# A Helical Minibinder on the Surface of CpaE

The surface covered by the binder lay across several strands and loops of CpaE, a pilus assembly protein from Actinomycetes. The strands offered mostly aromatic and aliphatic side chains, while the loops were richer in polar and charged groups. The 85-residue minibinder met this surface mainly with its first and third helices.

Target sequence: MIDEDTARLLRAAGLRWQPVSGDAFAIDRPGMDGERFTVSEMTIEPHHVDTGTILGFNGTTEWALDSLAVEDALWMPREDQLRELLGGSFRQLSRTPGGYRVTVLIGGEERPFEEEDAAMAYAQALLSLIGASAL

Starting binder: SEEKKKAVYKLLPDIVNGFRFRIALAKLFNPKYQNPEAIQKLKEKYDKATEEAKKLLLEMVDQGKSEKELKQFAKDYLKEFLKNQ

Predicted structure:
Amino acid sequence: MIDEDTARLLRAAGLRWQPVSGDAFAIDRPGMDGERFTVSEMTIEPHHVDTGTILGFNGTTEWALDSLAVEDALWMPREDQLRELLGGSFRQLSRTPGGYRVTVLIGGEERPFEEEDAAMAYAQALLSLIGASAL
Amino acid sequence: SEEKKKAVYKLLPDIVNGFRFRIALAKLFNPKYQNPEAIQKLKEKYDKATEEAKKLLLEMVDQGKSEKELKQFAKDYLKEFLKNQ
């Protein structure tokens, strides 16, 4: 999976998260590094309130103690989600001696992104695609 | 059946995921849980609840309950467990 630093770069670049069941997330608060959780219709559900979205424990009546504002959560997109976000820009995933290469079309040119982990390669490609679109 | 036993073992990780989330929130936001002893007691309480839930769900499998009924029971159990703090 991607690391938390890369997830933070994606969020800073403008990647938005609409939580659904099966999504992985981290808590973006001091002392919570390395902890990973999954949105679930059974235990951790998104709730849409007037002030925004919270991730709450199912059945709680103490929201202040049993929920996390989505802004304090860090979406950890899966490899398949990263590929979907690349959309029509995605060209190829290939094996390399050191891991994987993701090739995407940016500005009319095919650009390769190589990482040991395929999800990290997809994430670097997405960062570059978002950056190119913003300029 | 063996298929329904597999459903129970898929539900248990979700229960554990939720209890881990609750422990994390307690560490962050609940003044009662700002010491290691209180956190350890909470973990032990949730471990017991997980084992009880597993036992009850497996009994429901023996009674012929559907996967939908197992999932609904797990949701109701967690909701009731929170109220009986």

All structures and binding outcomes here were computed, not measured. Each candidate was made from the template, the best design up to that point, and compared with it.

## R22K and F29Y

In the binder's first helix, Arg22 lay against target Phe57 and formed a salt bridge with Asp66, while Phe29 touched target Arg29 and Leu68. Computationally, the binder carrying R22K and F29Y bound comparably to the template, which was retained. Lys22 preserved both partners, and Tyr29 shifted to target Leu65 and a hydrogen bond with the Ser67 backbone, suggesting an even exchange of contacts.

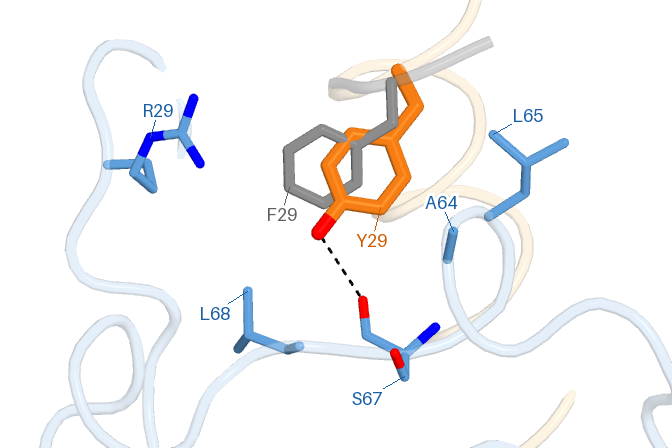
F29Y near target Arg29, Leu65, Ser67 and Leu68, with the old side chain gray, the new one orange and target residues blue. Here and below, any dashes link polar atoms that lie close in one sampled model; only those that persist from model to model count as bonds in the text.

## F21Y

Binder Phe21, in the first helix, sat among target Phe25, Ile27, Phe37, Ile44, Leu55 and Leu68. F21Y yielded a binder predicted to grip the target about as firmly as the template, and was not adopted. Tyrosine lost Leu68 but hydrogen-bonded to the Leu55 backbone, which may have offset the cost of placing a hydroxyl in a hydrophobic pocket.

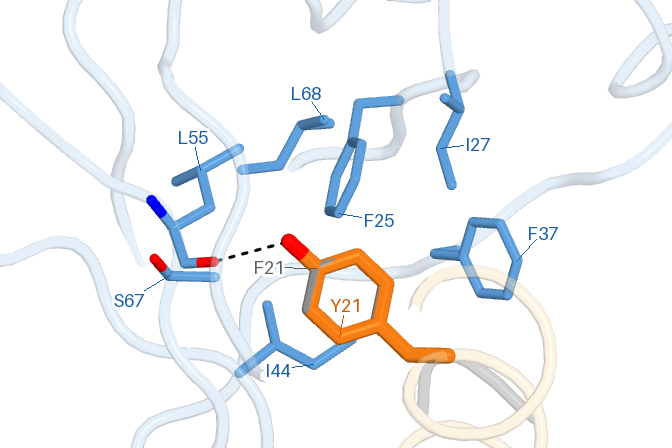
F21Y among target Phe25, Ile27, Phe37, Ile44, Leu55 and Leu68.

## N17Q

One turn earlier, binder Asn17 rested on target Thr38 and hydrogen-bonded to its backbone. N17Q produced tighter predicted binding, and this candidate became the template. Gln17 kept the hydrogen bond but lost the packing. The contacts did not explain the gain, although the longer side chain may have allowed better bond geometry.

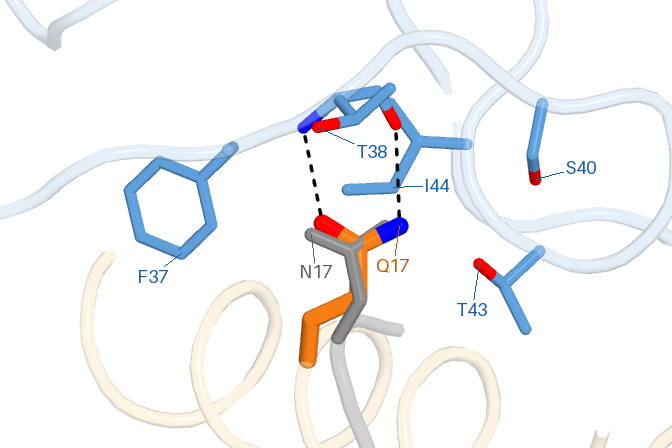
N17Q beside target Phe37, Thr38, Ser40, Thr43 and Ile44.

## F21L

F21L removed the binder's aromatic ring from the target's hydrophobic pocket, between Phe25, Phe37 and their neighbors. Against the template, the variant was predicted to bind more weakly and was dropped. Leu21 reached only Phe37 and Ile44, so it was probably too small to fill a site that had accepted both phenylalanine and tyrosine.

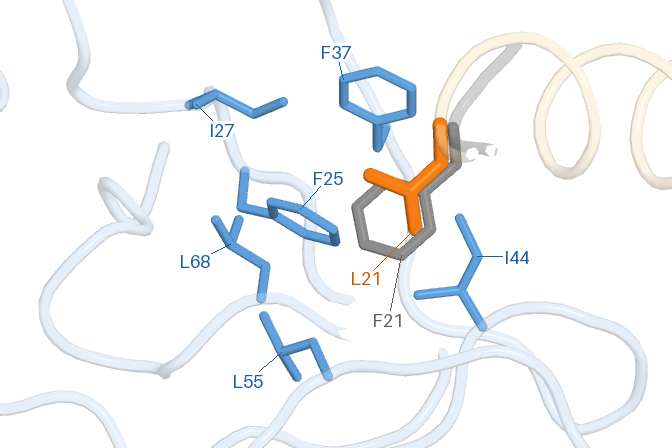
F21L among target Phe25, Ile27, Phe37, Ile44, Leu55 and Leu68.

## D14Y and L25A

In the first helix, binder Asp14 hydrogen-bonded to target Ser40 and Thr43 and touched Met42, while Leu25 covered target Asp66, Ser67 and Leu68. Computationally, the binder carrying D14Y and L25A bound far less favorably than the template and was discarded. Tyr14 lay against Ser40 and Met42 without either hydrogen bond, and Ala25 reached only Asp66. Either loss could have contributed.

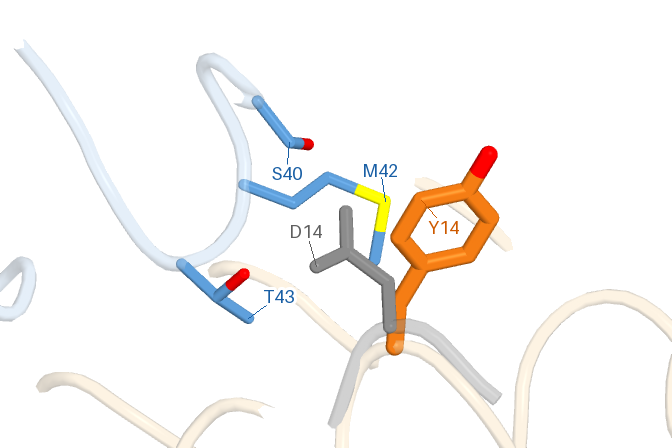
D14Y beside target Ser40, Met42 and Thr43.

## K79R

Binder Lys79, in the third helix, only grazed target Gly59. K79R yielded a binder expected to hold the target about as firmly as the template, which stayed in place. Arginine merely brushed Asn58 and Gly59, and was probably too peripheral to matter.

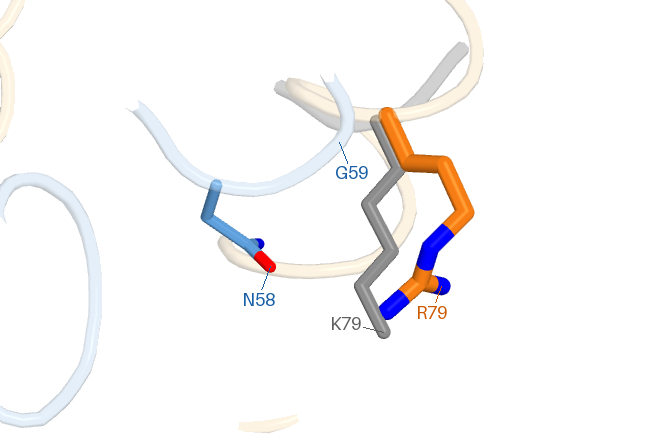
K79R near target Asn58 and Gly59.

## D14W and L25Q

D14W and L25Q replaced the binder's hydrogen-bonding partner for target Ser40 and Thr43, and its leucine over the loop at Asp66. The pair produced much looser predicted binding and was rejected. Trp14 packed against target Thr38, Ser40 and Met42, and Gln25 hydrogen-bonded to the Ala64 and Ser67 backbones. These gains apparently failed to replace the aspartate's bonds and the leucine's contact with Leu68, though the two effects could not be separated.

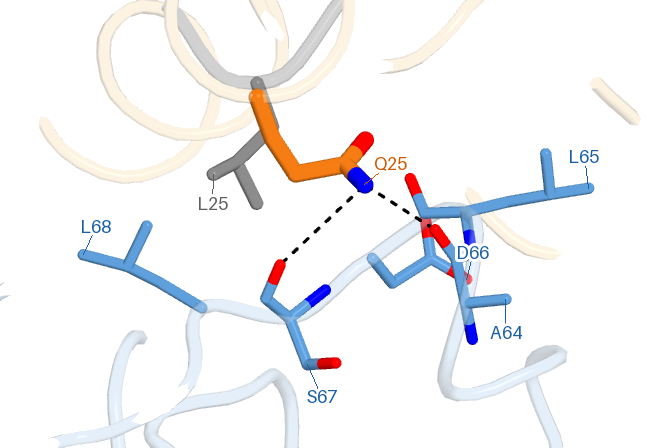
L25Q along target Ala64, Leu65, Asp66, Ser67 and Leu68.

## D14V

D14V changed only binder Asp14, the partner of target Ser40 and Thr43. Set against the template, the variant bound more weakly in the prediction and was not kept. Val14 still touched Met42 but could not hydrogen-bond through its side chain. This suggested that the aspartate's polar contacts mattered in their own right.

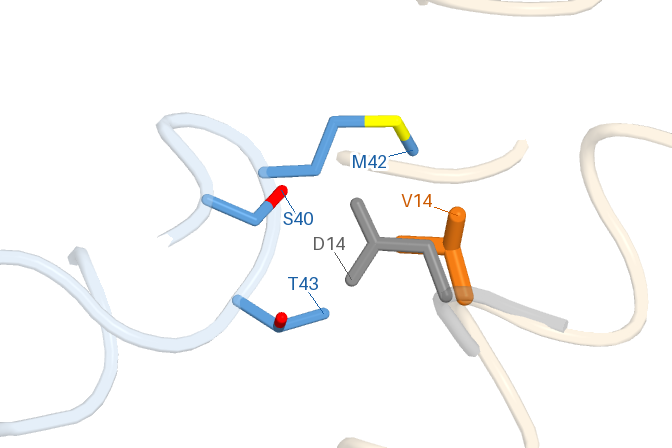
D14V beside target Ser40, Met42 and Thr43.

## R22K

R22K was next made alone, at the binder position contacting target Phe57 and Asp66. Computationally, this candidate bound much like the template, which was retained. Lysine kept the salt bridge and the packing, so either long, positive side chain appeared to serve.

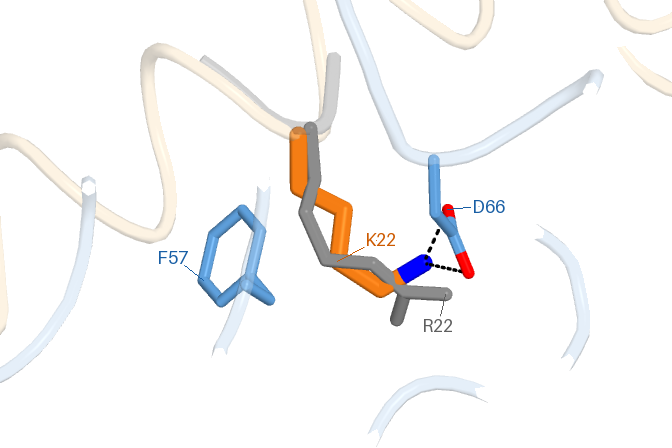
R22K beside target Phe57 and Asp66.

## L11A

Binder Leu11, in the first helix, leaned on target Met42. L11A yielded a binder predicted to grip less firmly than the template, and was set aside. Alanine made no lasting contact, and nearby binder Asp14 lost its bonds to Ser40 and Thr43. The leucine may therefore have steadied this loop as well as covering the methionine.

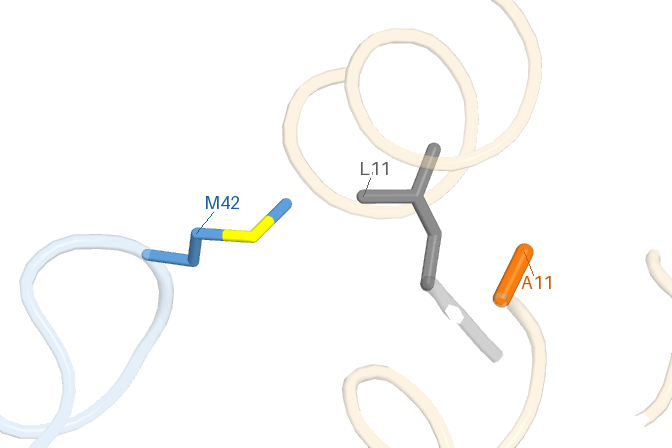
L11A near target Met42.

## L82V

Near the end of the binder's third helix, Leu82 touched target Phe57. L82V produced roughly equivalent predicted binding, leaving the template unchanged. Valine still reached the ring, so a shorter hydrophobic group seemed sufficient.

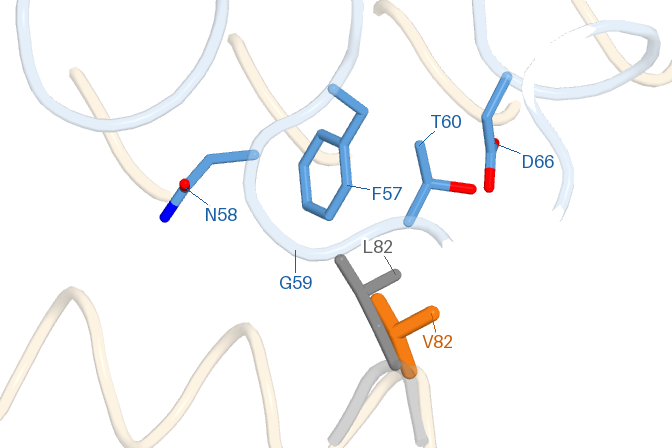
L82V near target Phe57, Asn58, Gly59, Thr60 and Asp66.

## F29T

In the current template, binder Phe29 touched target Leu68. The F29T variant and the template were predicted to bind about equally, and the template stood. Thr29 only skimmed target Leu65, implying that the ring contributed little, although a new salt bridge between binder Lys75 and target Glu45 may have compensated.

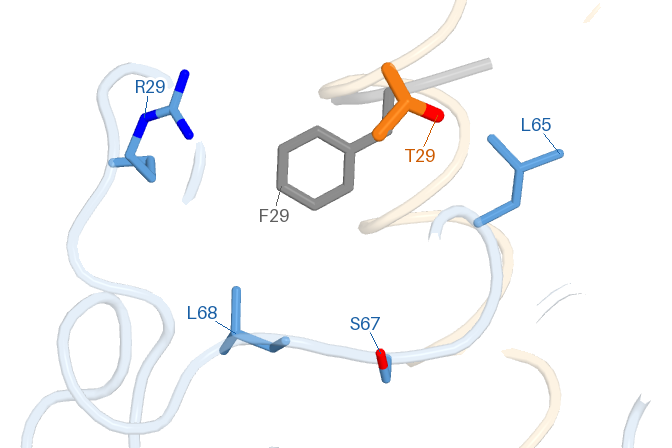
F29T near target Arg29, Leu65, Ser67 and Leu68.

## K75I

Binder Lys75, in the third helix, lay against target Met42. Computationally, the binder carrying K75I bound comparably to the template and did not replace it. Isoleucine kept the contact, which presumably depended on hydrocarbon surface more than on charge.

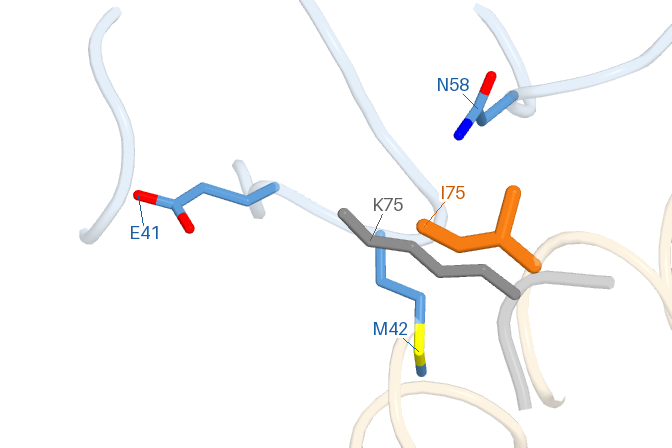
K75I near target Glu41, Met42 and Asn58.

## Q17T and F21R

Binder Gln17 bonded to the target's Thr38 backbone, and Phe21 occupied the hydrophobic pocket. Q17T with F21R yielded a binder predicted to grip far less firmly than the template, and was discarded. No reliable bound arrangement emerged, so new contacts could not be assigned. Burying arginine's charge was a plausible cause, but the shorter threonine may also have contributed.

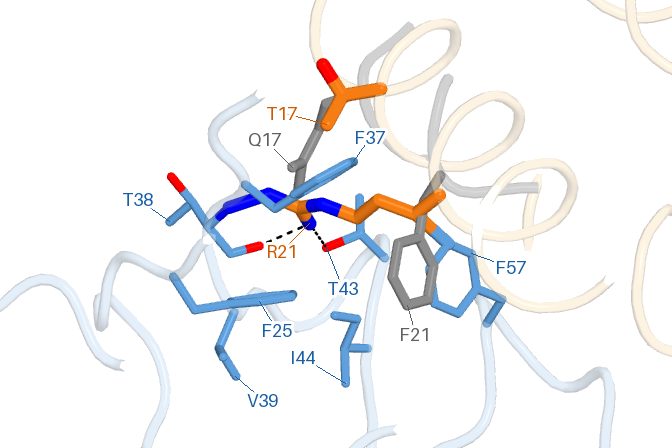
F21R and Q17T with target Phe25, Phe37, Thr38, Thr43, Ile44 and Phe57.

## F21Y and L78V

F21Y at the pocket was combined with L78V in the binder's third helix, where leucine lightly touched target Met42, Thr43 and Phe57. The mutations produced about the same predicted binding as the template and were not carried forward. Tyr21 again bonded to the Leu55 backbone, and Val78 settled against Thr43. Keeping an aromatic ring in the pocket probably preserved the fit.

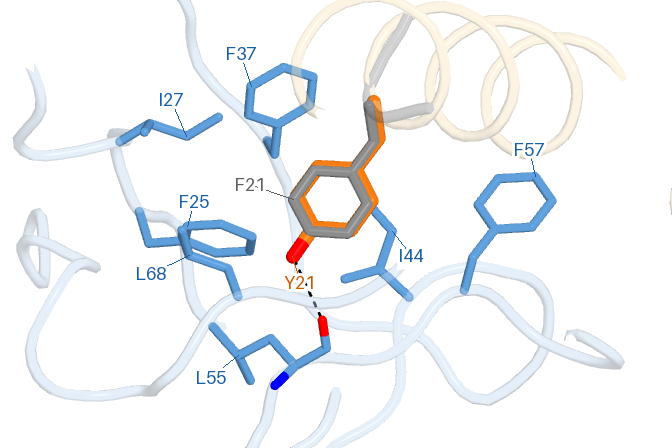
F21Y among target Phe25, Ile27, Phe37, Ile44, Leu55, Phe57 and Leu68.

## E2K and L70I

Neither binder Glu2, in the first helix, nor Leu70, in the third, made lasting contact with the target. Compared with the template, the variant carrying E2K and L70I was predicted to bind more tightly, and it became the new template. The new residues also stayed off the target. Elsewhere, binder Phe29 gained target Leu65 and Leu78 gained Met42, while Lys27 lost Met32. These shifts did not clearly explain the result. Altered charge or helix packing may have helped, but neither mutation was tested alone.

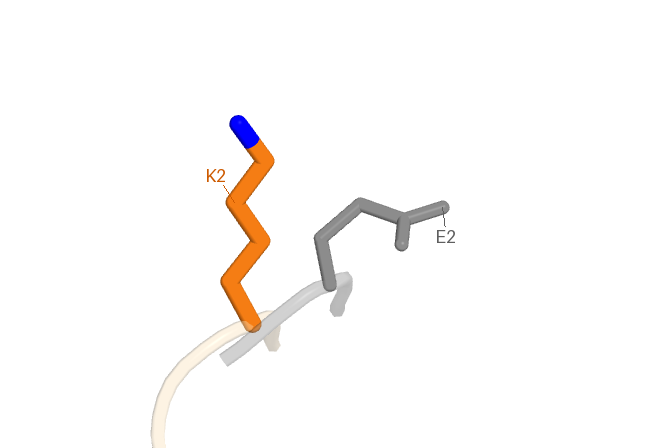
E2K, with no target residue close enough to be drawn.

## Q17I

In this template, binder Gln17 hydrogen-bonded to target Thr43 and the Thr38 backbone, and touched Ile44. Computationally, the binder carrying Q17I bound less favorably and was rejected. Ile17 touched only target Phe37, and binder Asp14 also lost its bonds to Ser40 and Thr43. The amide thus appeared to support a shared polar network.

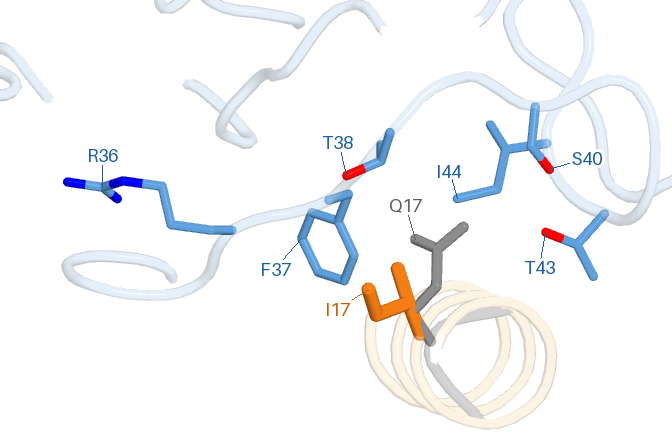
Q17I near target Phe37, Thr38, Ser40, Thr43 and Ile44.

## The resulting design

The best design carried E2K, N17Q and L70I. Its interface was modeled with confidence, and it was predicted to bind far better than the starting binder.

Final binder: SKEKKKAVYKLLPDIVQGFRFRIALAKLFNPKYQNPEAIQKLKEKYDKATEEAKKLLLEMVDQGKSEKEIKQFAKDYLKEFLKNQ

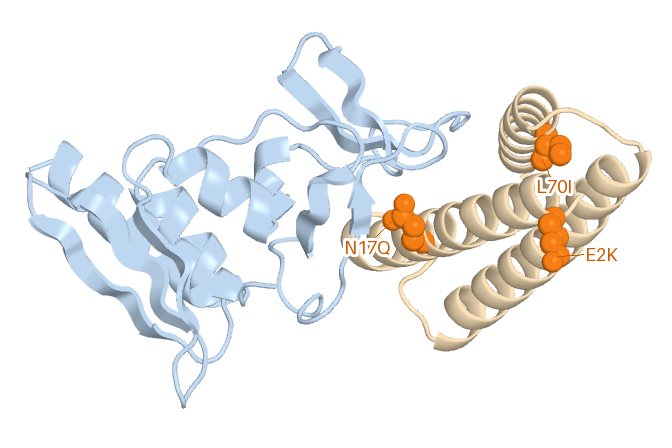
The final complex, with the target pale blue, the binder pale orange and side chains that differ from the start as orange spheres.

## What the target wanted from a binder

The predictions favored an interface carried by the binder's first helix. Position 21 called for an aromatic ring, phenylalanine or tyrosine, in the target's hydrophobic pocket. Aspartate at 14 and glutamine at 17 suited the polar groups of target Thr38, Ser40 and Thr43, supported by leucine at 11 against Met42. Position 22 accepted arginine or lysine opposite Asp66. Leucine at 25 seemed prudent to keep, although it was never changed alone, and binder Arg20's salt bridge to target Glu35 went untested.

Binder positions 29, 75, 78, 79 and 82 tolerated the mutations tried, and Lys2 with Ile70 was favored as a pair. The predictions argued against shrinking the side chains at 11 or 21, against replacing the hydrogen-bonding groups at 14 or 17 with hydrophobic ones, and, less certainly, against placing a charge in the pocket.